Scientist: The target is EthD, an ethyl tert-butyl ether degradation protein from Fusarium, possibly just one domain of it. The binder is an 82-residue minibinder.

Target sequence: MSHQAFVLYPSGPSFDMDYYLKKHMPFVSAKFGPLGLKSWKIISFEEGAPFQVQATLEWDSIEAIDKAVASEAGKEVFGDVPNFYSEQPVLLKGPVVGAETISSS

Starting binder: SNASAEERRKARVAFGKNIPLGFLAKAKDEAEMRRILQRARELSLPEDYREILEQVLEDVRAEDTAQARKVARVVEEVLGEL

What is the site like?

Colleague: It spans helix, loop and strand, with hydrophobic target residues such as F78, V81 and L91 alongside polar D66, K75 and Q88. The binder mainly presents helix 1, including F15, N18, I19 and F23, while helix 2 reaches target Q88 and helix 3 reaches target K75. All structures and outcomes here are computed, with no experimental confirmation. Each trial is compared with the best design so far, the parent.

Scientist: Would you expect L21W/K26M to help the binder engage the target?

Colleague: No, it is predicted to hinder engagement. In helix 1, the tryptophan lies against target K75, which leucine only grazes. Methionine keeps the contact with target P82 but lacks lysine's hydrogen bond to N83. Binder P20 and F23 also lose target Q88 and Y85, respectively. These losses may outweigh the new packing, though neither replacement is tested alone.

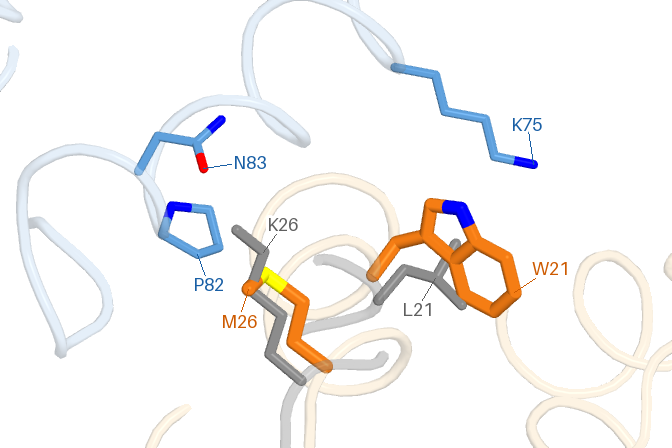
L21W/K26M near target K75, P82 and N83, with old side chains gray, new ones orange and target residues blue. Here and below, any dashes link polar atoms that lie close in one sampled model; the discussion ignores those that don't recur across predictions.

Scientist: Suppose N18S/L43I were present. Would this be a poorer binder?

Colleague: Yes, a poorer one is predicted. Serine in helix 1 touches target F78, where asparagine rests on K75. In helix 2, leucine sits against target Q88, whereas isoleucine only brushes Q88 and P89, perhaps because it branches closer to the backbone. Binder F23 also loses target Y85. The starting design remains the parent.

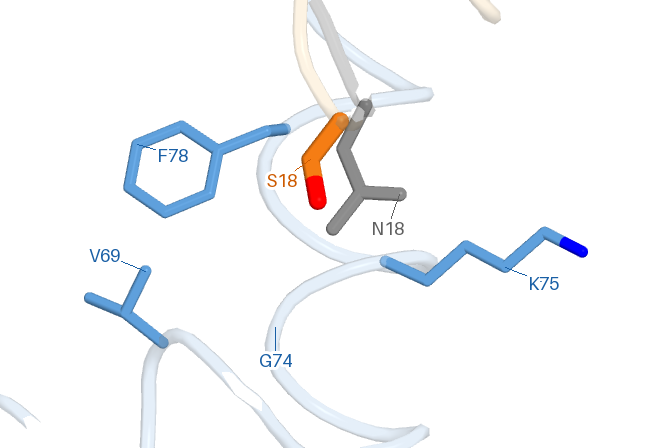
N18S with target V69, G74, K75 and F78.

Scientist: Does E7K improve complementarity at the interface?

Colleague: No, predicted binding worsens greatly. E7, early in helix 1, only skims target D66, and the lysine variant cannot be placed reliably. A positive charge near an aspartate sounds attractive, and the contacts do not explain this result.

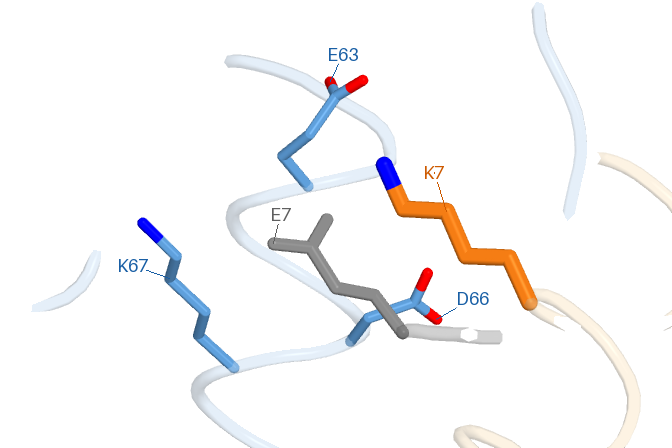
E7K laid onto the parent's pose, with target E63, D66 and K67.

Scientist: Would the R8S/N18F variant bind less well than the parent?

Colleague: No, it is predicted to bind far better, and it becomes the parent. Both positions are in helix 1. Where asparagine meets only target K75, phenylalanine covers A70, G74, K75 and F78, plausibly burying nonpolar surface where glycine leaves room for a ring. Serine exchanges arginine's faint contact with target D66 for a hydrogen bond to K93. Binder F15 gains target V90, although some contacts disappear, including the salt bridge from binder D59 to target K75. The credit belongs to the pair.

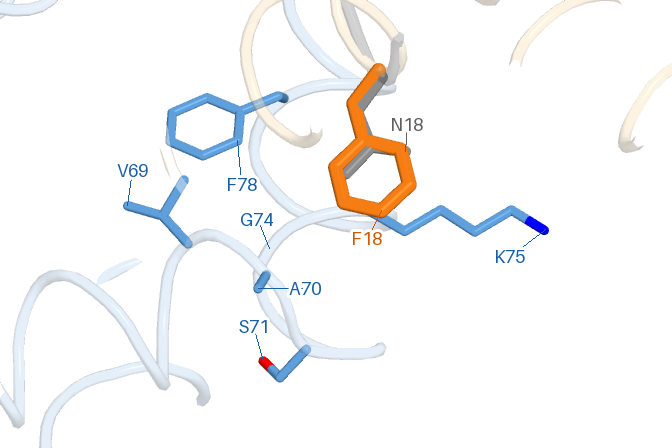
N18F with target V69, A70, S71, G74, K75 and F78.

Scientist: Does F15M/F18K tend to improve or spoil binding?

Colleague: It is predicted to spoil it badly. The parent's F15 lies against target F78, P89, V90 and L91, and its F18 also meets F78. With a flexible methionine and a charged lysine, no dependable bound arrangement emerges. Losing both rings probably removes much of the hydrophobic center of the interface.

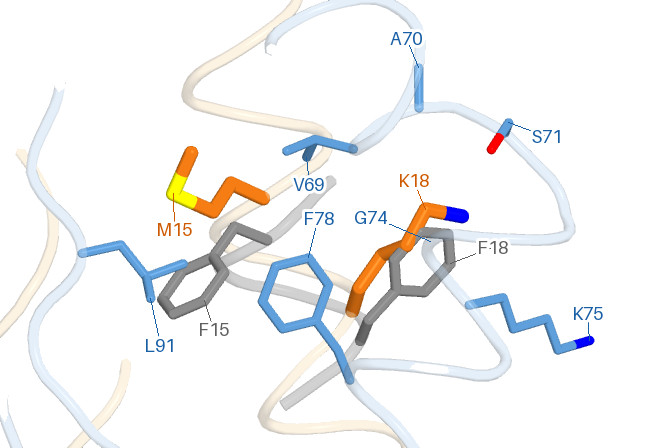
F15M/F18K with target V69, A70, S71, G74, K75, F78 and L91.

Scientist: Is A11L/F15S predicted to strengthen or weaken binding?

Colleague: Predicted to weaken it sharply. A11 in helix 1 sits against target D66 and V69. Leucine may crowd that spot, while serine offers little to the hydrophobic patch under binder F15. The variant's placement is uncertain, so both ideas are inferences from the parent.

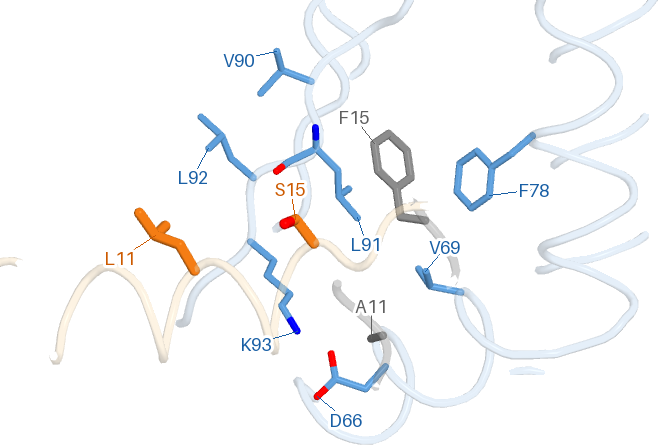
A11L/F15S laid onto the parent's pose, with target D66, V69, F78, V90, L91, L92 and K93.

Scientist: Would you expect A11Y alone to help engagement?

Colleague: No, it is expected to hinder it severely. Tyrosine keeps target D66 and V69 and reaches L91 and K93 too. But binder S8 loses its hydrogen bond to target K93, and binder F15 and F18 lose target V90 and F78, respectively. The bulky ring seems to gain its contacts by displacing its neighbors.

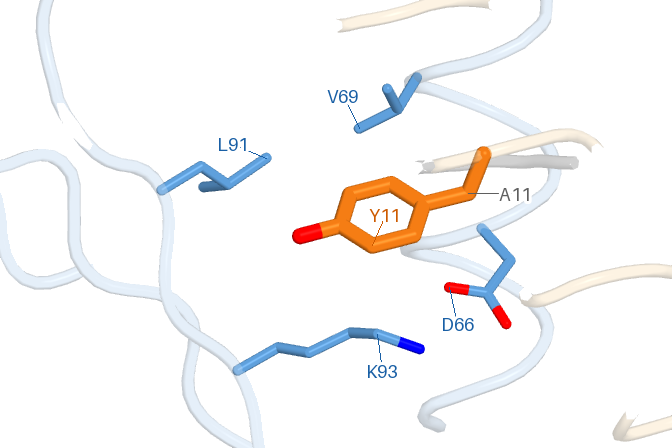
A11Y with target D66, V69, L91 and K93.

Scientist: Suppose I19A/G22F were present. Would the binder be poorer?

Colleague: Yes, much poorer in the prediction, with no trustworthy placement. In the parent's helix 1, I19 nestles among target F78, V81, Q88 and P89, and G22 just grazes target P82. Alanine could leave a hollow, and phenylalanine could lack room; this trial cannot separate the two.

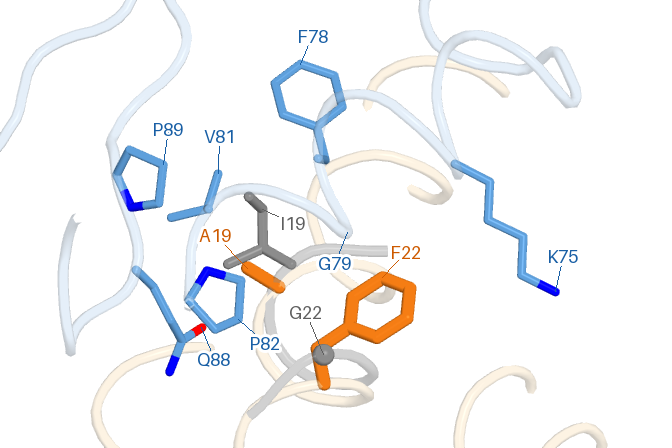
I19A/G22F with target K75, F78, G79, V81, P82, Q88 and P89.

Scientist: Does A11L/F15L improve the fit at the interface?

Colleague: No, modelled binding worsens greatly, and the complex is again uncertain. Leucine keeps position 15 hydrophobic but may not match the ring's coverage of target F78, P89, V90 and L91. Given A11Y, crowding beside target D66 and V69 is also plausible.

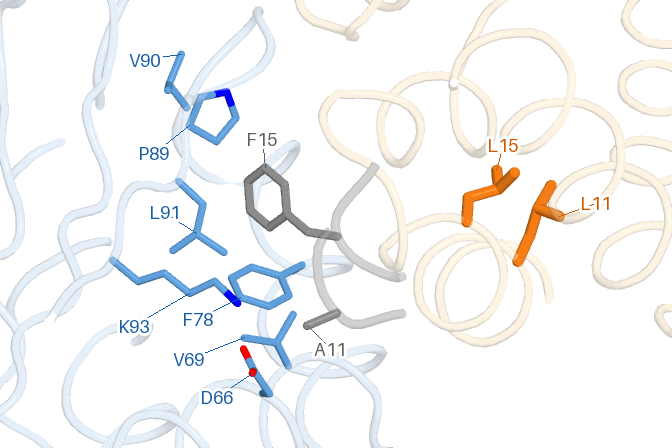
A11L/F15L laid onto the parent's pose, with target D66, V69, F78, P89, V90, L91 and K93.

Scientist: Would P20A/D59E bind less well than the parent?

Colleague: No, it is predicted to bind better, and both replacements carry forward. D59 in helix 3 has no stable target contact in the parent, while the longer glutamate restores the salt bridge to target K75. Alanine gives up proline's marginal touch on target Q88, but removing proline may steady helix 1. Binder F23 regains target Y85, and binder L43 gains target V90. Either replacement, or both, could be responsible.

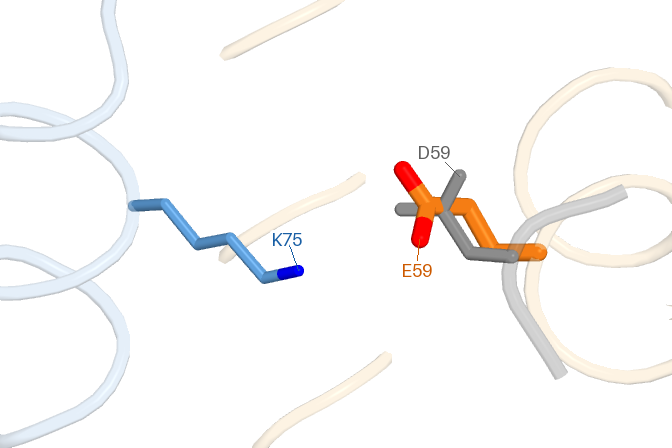
D59E with target K75.

Scientist: Does I19K/A40L tend to improve binding or spoil it?

Colleague: It spoils predicted binding severely, leaving no reliable arrangement. Lysine would bring a charge into isoleucine's largely nonpolar seat by target F78, V81 and P89. A40 in helix 2 only brushes target Q88, and leucine might be too large there.

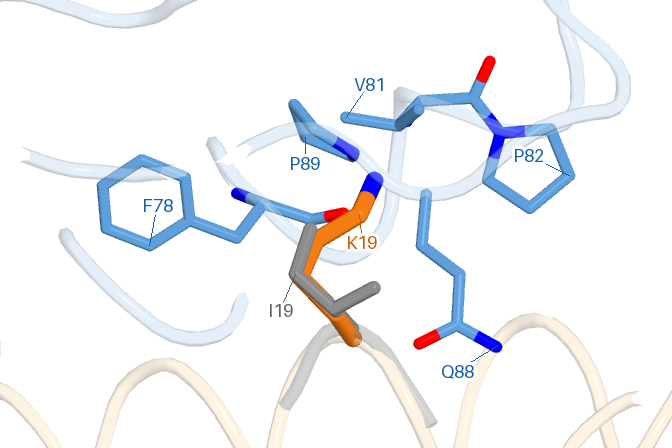
I19K laid onto the parent's pose, with target F78, V81, P82, Q88 and P89.

Scientist: Is F15T/F18K predicted to strengthen or weaken binding?

Colleague: Predicted to weaken it greatly. As with F15M/F18K, both rings around target F78 are gone, and the binder's position is unresolved. A small polar threonine and a charged lysine presumably cannot cover the same surface.

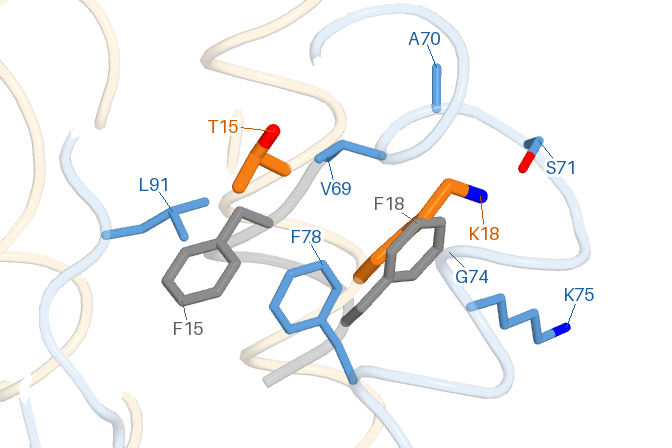
F15T/F18K with target V69, A70, S71, G74, K75, F78 and L91.

Scientist: Would you expect K17A to help the binder engage?

Colleague: Yes, it is expected to help, and it joins the parent. Neither side chain at this helix 1 position makes a lasting target contact. Elsewhere, binder E59 now rests against target K75 as well as pairing with its charge, and binder K26 loses its hydrogen bond to target N83. Alanine may favor the helix, but the contacts offer no clear explanation.

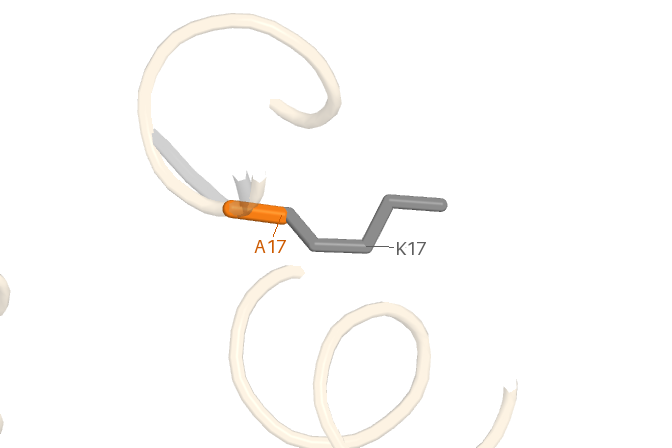
K17A, with no target residue close enough to be drawn.

Scientist: Suppose S8N were present. Would that make a poorer binder?

Colleague: No, it is predicted to be about as good as before. Asparagine keeps serine's hydrogen bond to target K93 and adds a backbone hydrogen bond with target D66. The extra bond may only repay the cost of shedding water from polar groups. The parent keeps serine.

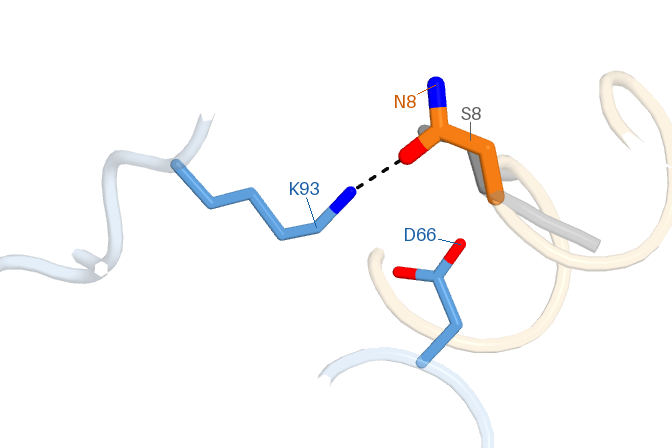
S8N with target D66 and K93.

Scientist: Does F15K improve complementarity?

Colleague: No, computed binding worsens. Lysine still meets target F78 and L91, probably through its hydrocarbon stem, and adds V69, but gives up P89 and V90. Binder A11 loses target V69, and binder I19 trades target V81 and P89 for L91. The returning hydrogen bond from binder K26 to target N83 apparently cannot compensate.

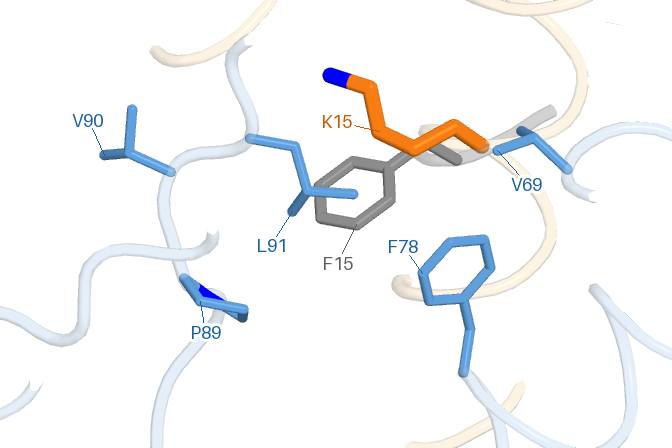
F15K with target V69, F78, P89, V90 and L91.

Scientist: Would F15I bind less well than the parent?

Colleague: Yes, less well in the prediction. Like lysine, isoleucine touches target V69, F78 and L91 and misses P89 and V90. Binder K26 regains target N83, but binder A11, I19 and F23 lose target V69, V81 and Y85, respectively. Hydrophobicity alone seems insufficient without the ring's shape and reach.

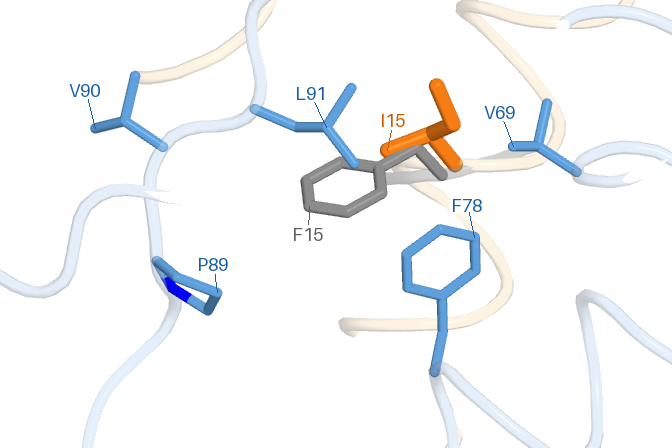
F15I with target V69, F78, P89, V90 and L91.

Scientist: Is A40F predicted to strengthen or weaken binding?

Colleague: Predicted to weaken it sharply. Phenylalanine presses on target Q88, which alanine hardly reaches, and binder K26 regains target N83. However, binder I19 loses target V81 and Q88, and binder F23 loses target Y85. Bulk on helix 2 may lever helix 1 out of place.

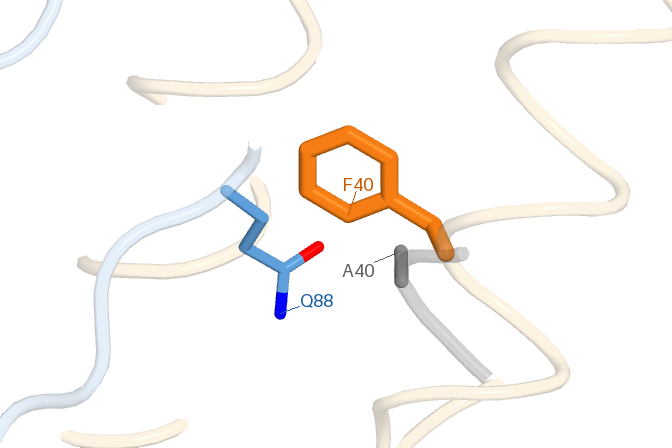
A40F with target Q88.

Scientist: Which design is best overall?

Colleague: The one carrying R8S/K17A/N18F/P20A/D59E. It is predicted to bind far better than the start, and its interface is modelled with confidence.

Final binder: SNASAEESRKARVAFGAFIALGFLAKAKDEAEMRRILQRARELSLPEDYREILEQVLEEVRAEDTAQARKVARVVEEVLGEL

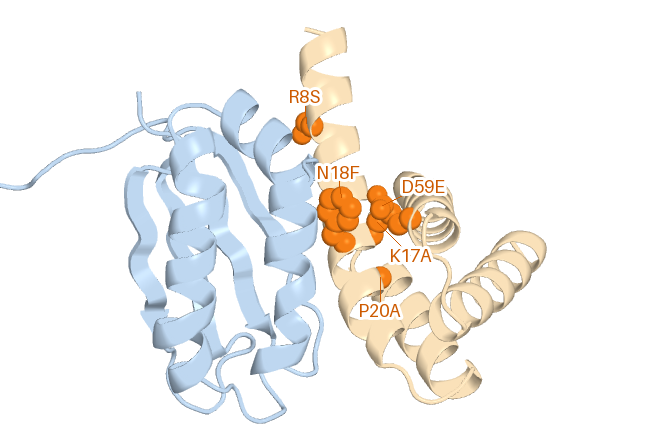
The whole final complex, with the target pale blue, the binder pale orange and side chains that differ from the start as orange spheres.

Scientist: What does this target want from a binder?

Colleague: The predictions favor a hydrophobic face on helix 1, with aromatic F15 and F18 and aliphatic I19 gathered around target F78. Binder F23, never replaced, extends that face over target V81, P82 and the Y85 to Q88 loop. Around it, they favor serine or asparagine at binder position 8 for a hydrogen bond to target K93, and glutamate at 59 for target K75, although serine and glutamate each arrive with a second replacement. Alanine suits binder position 17 and possibly 20.

They also favor keeping binder positions 11 and 40 small, since aromatic rings there gain contacts while others are lost. The other things to avoid are lysine at binder position 7, losing the ring at 15 and, judging from paired replacements only, lysine at 18 or a small or charged side chain at 19.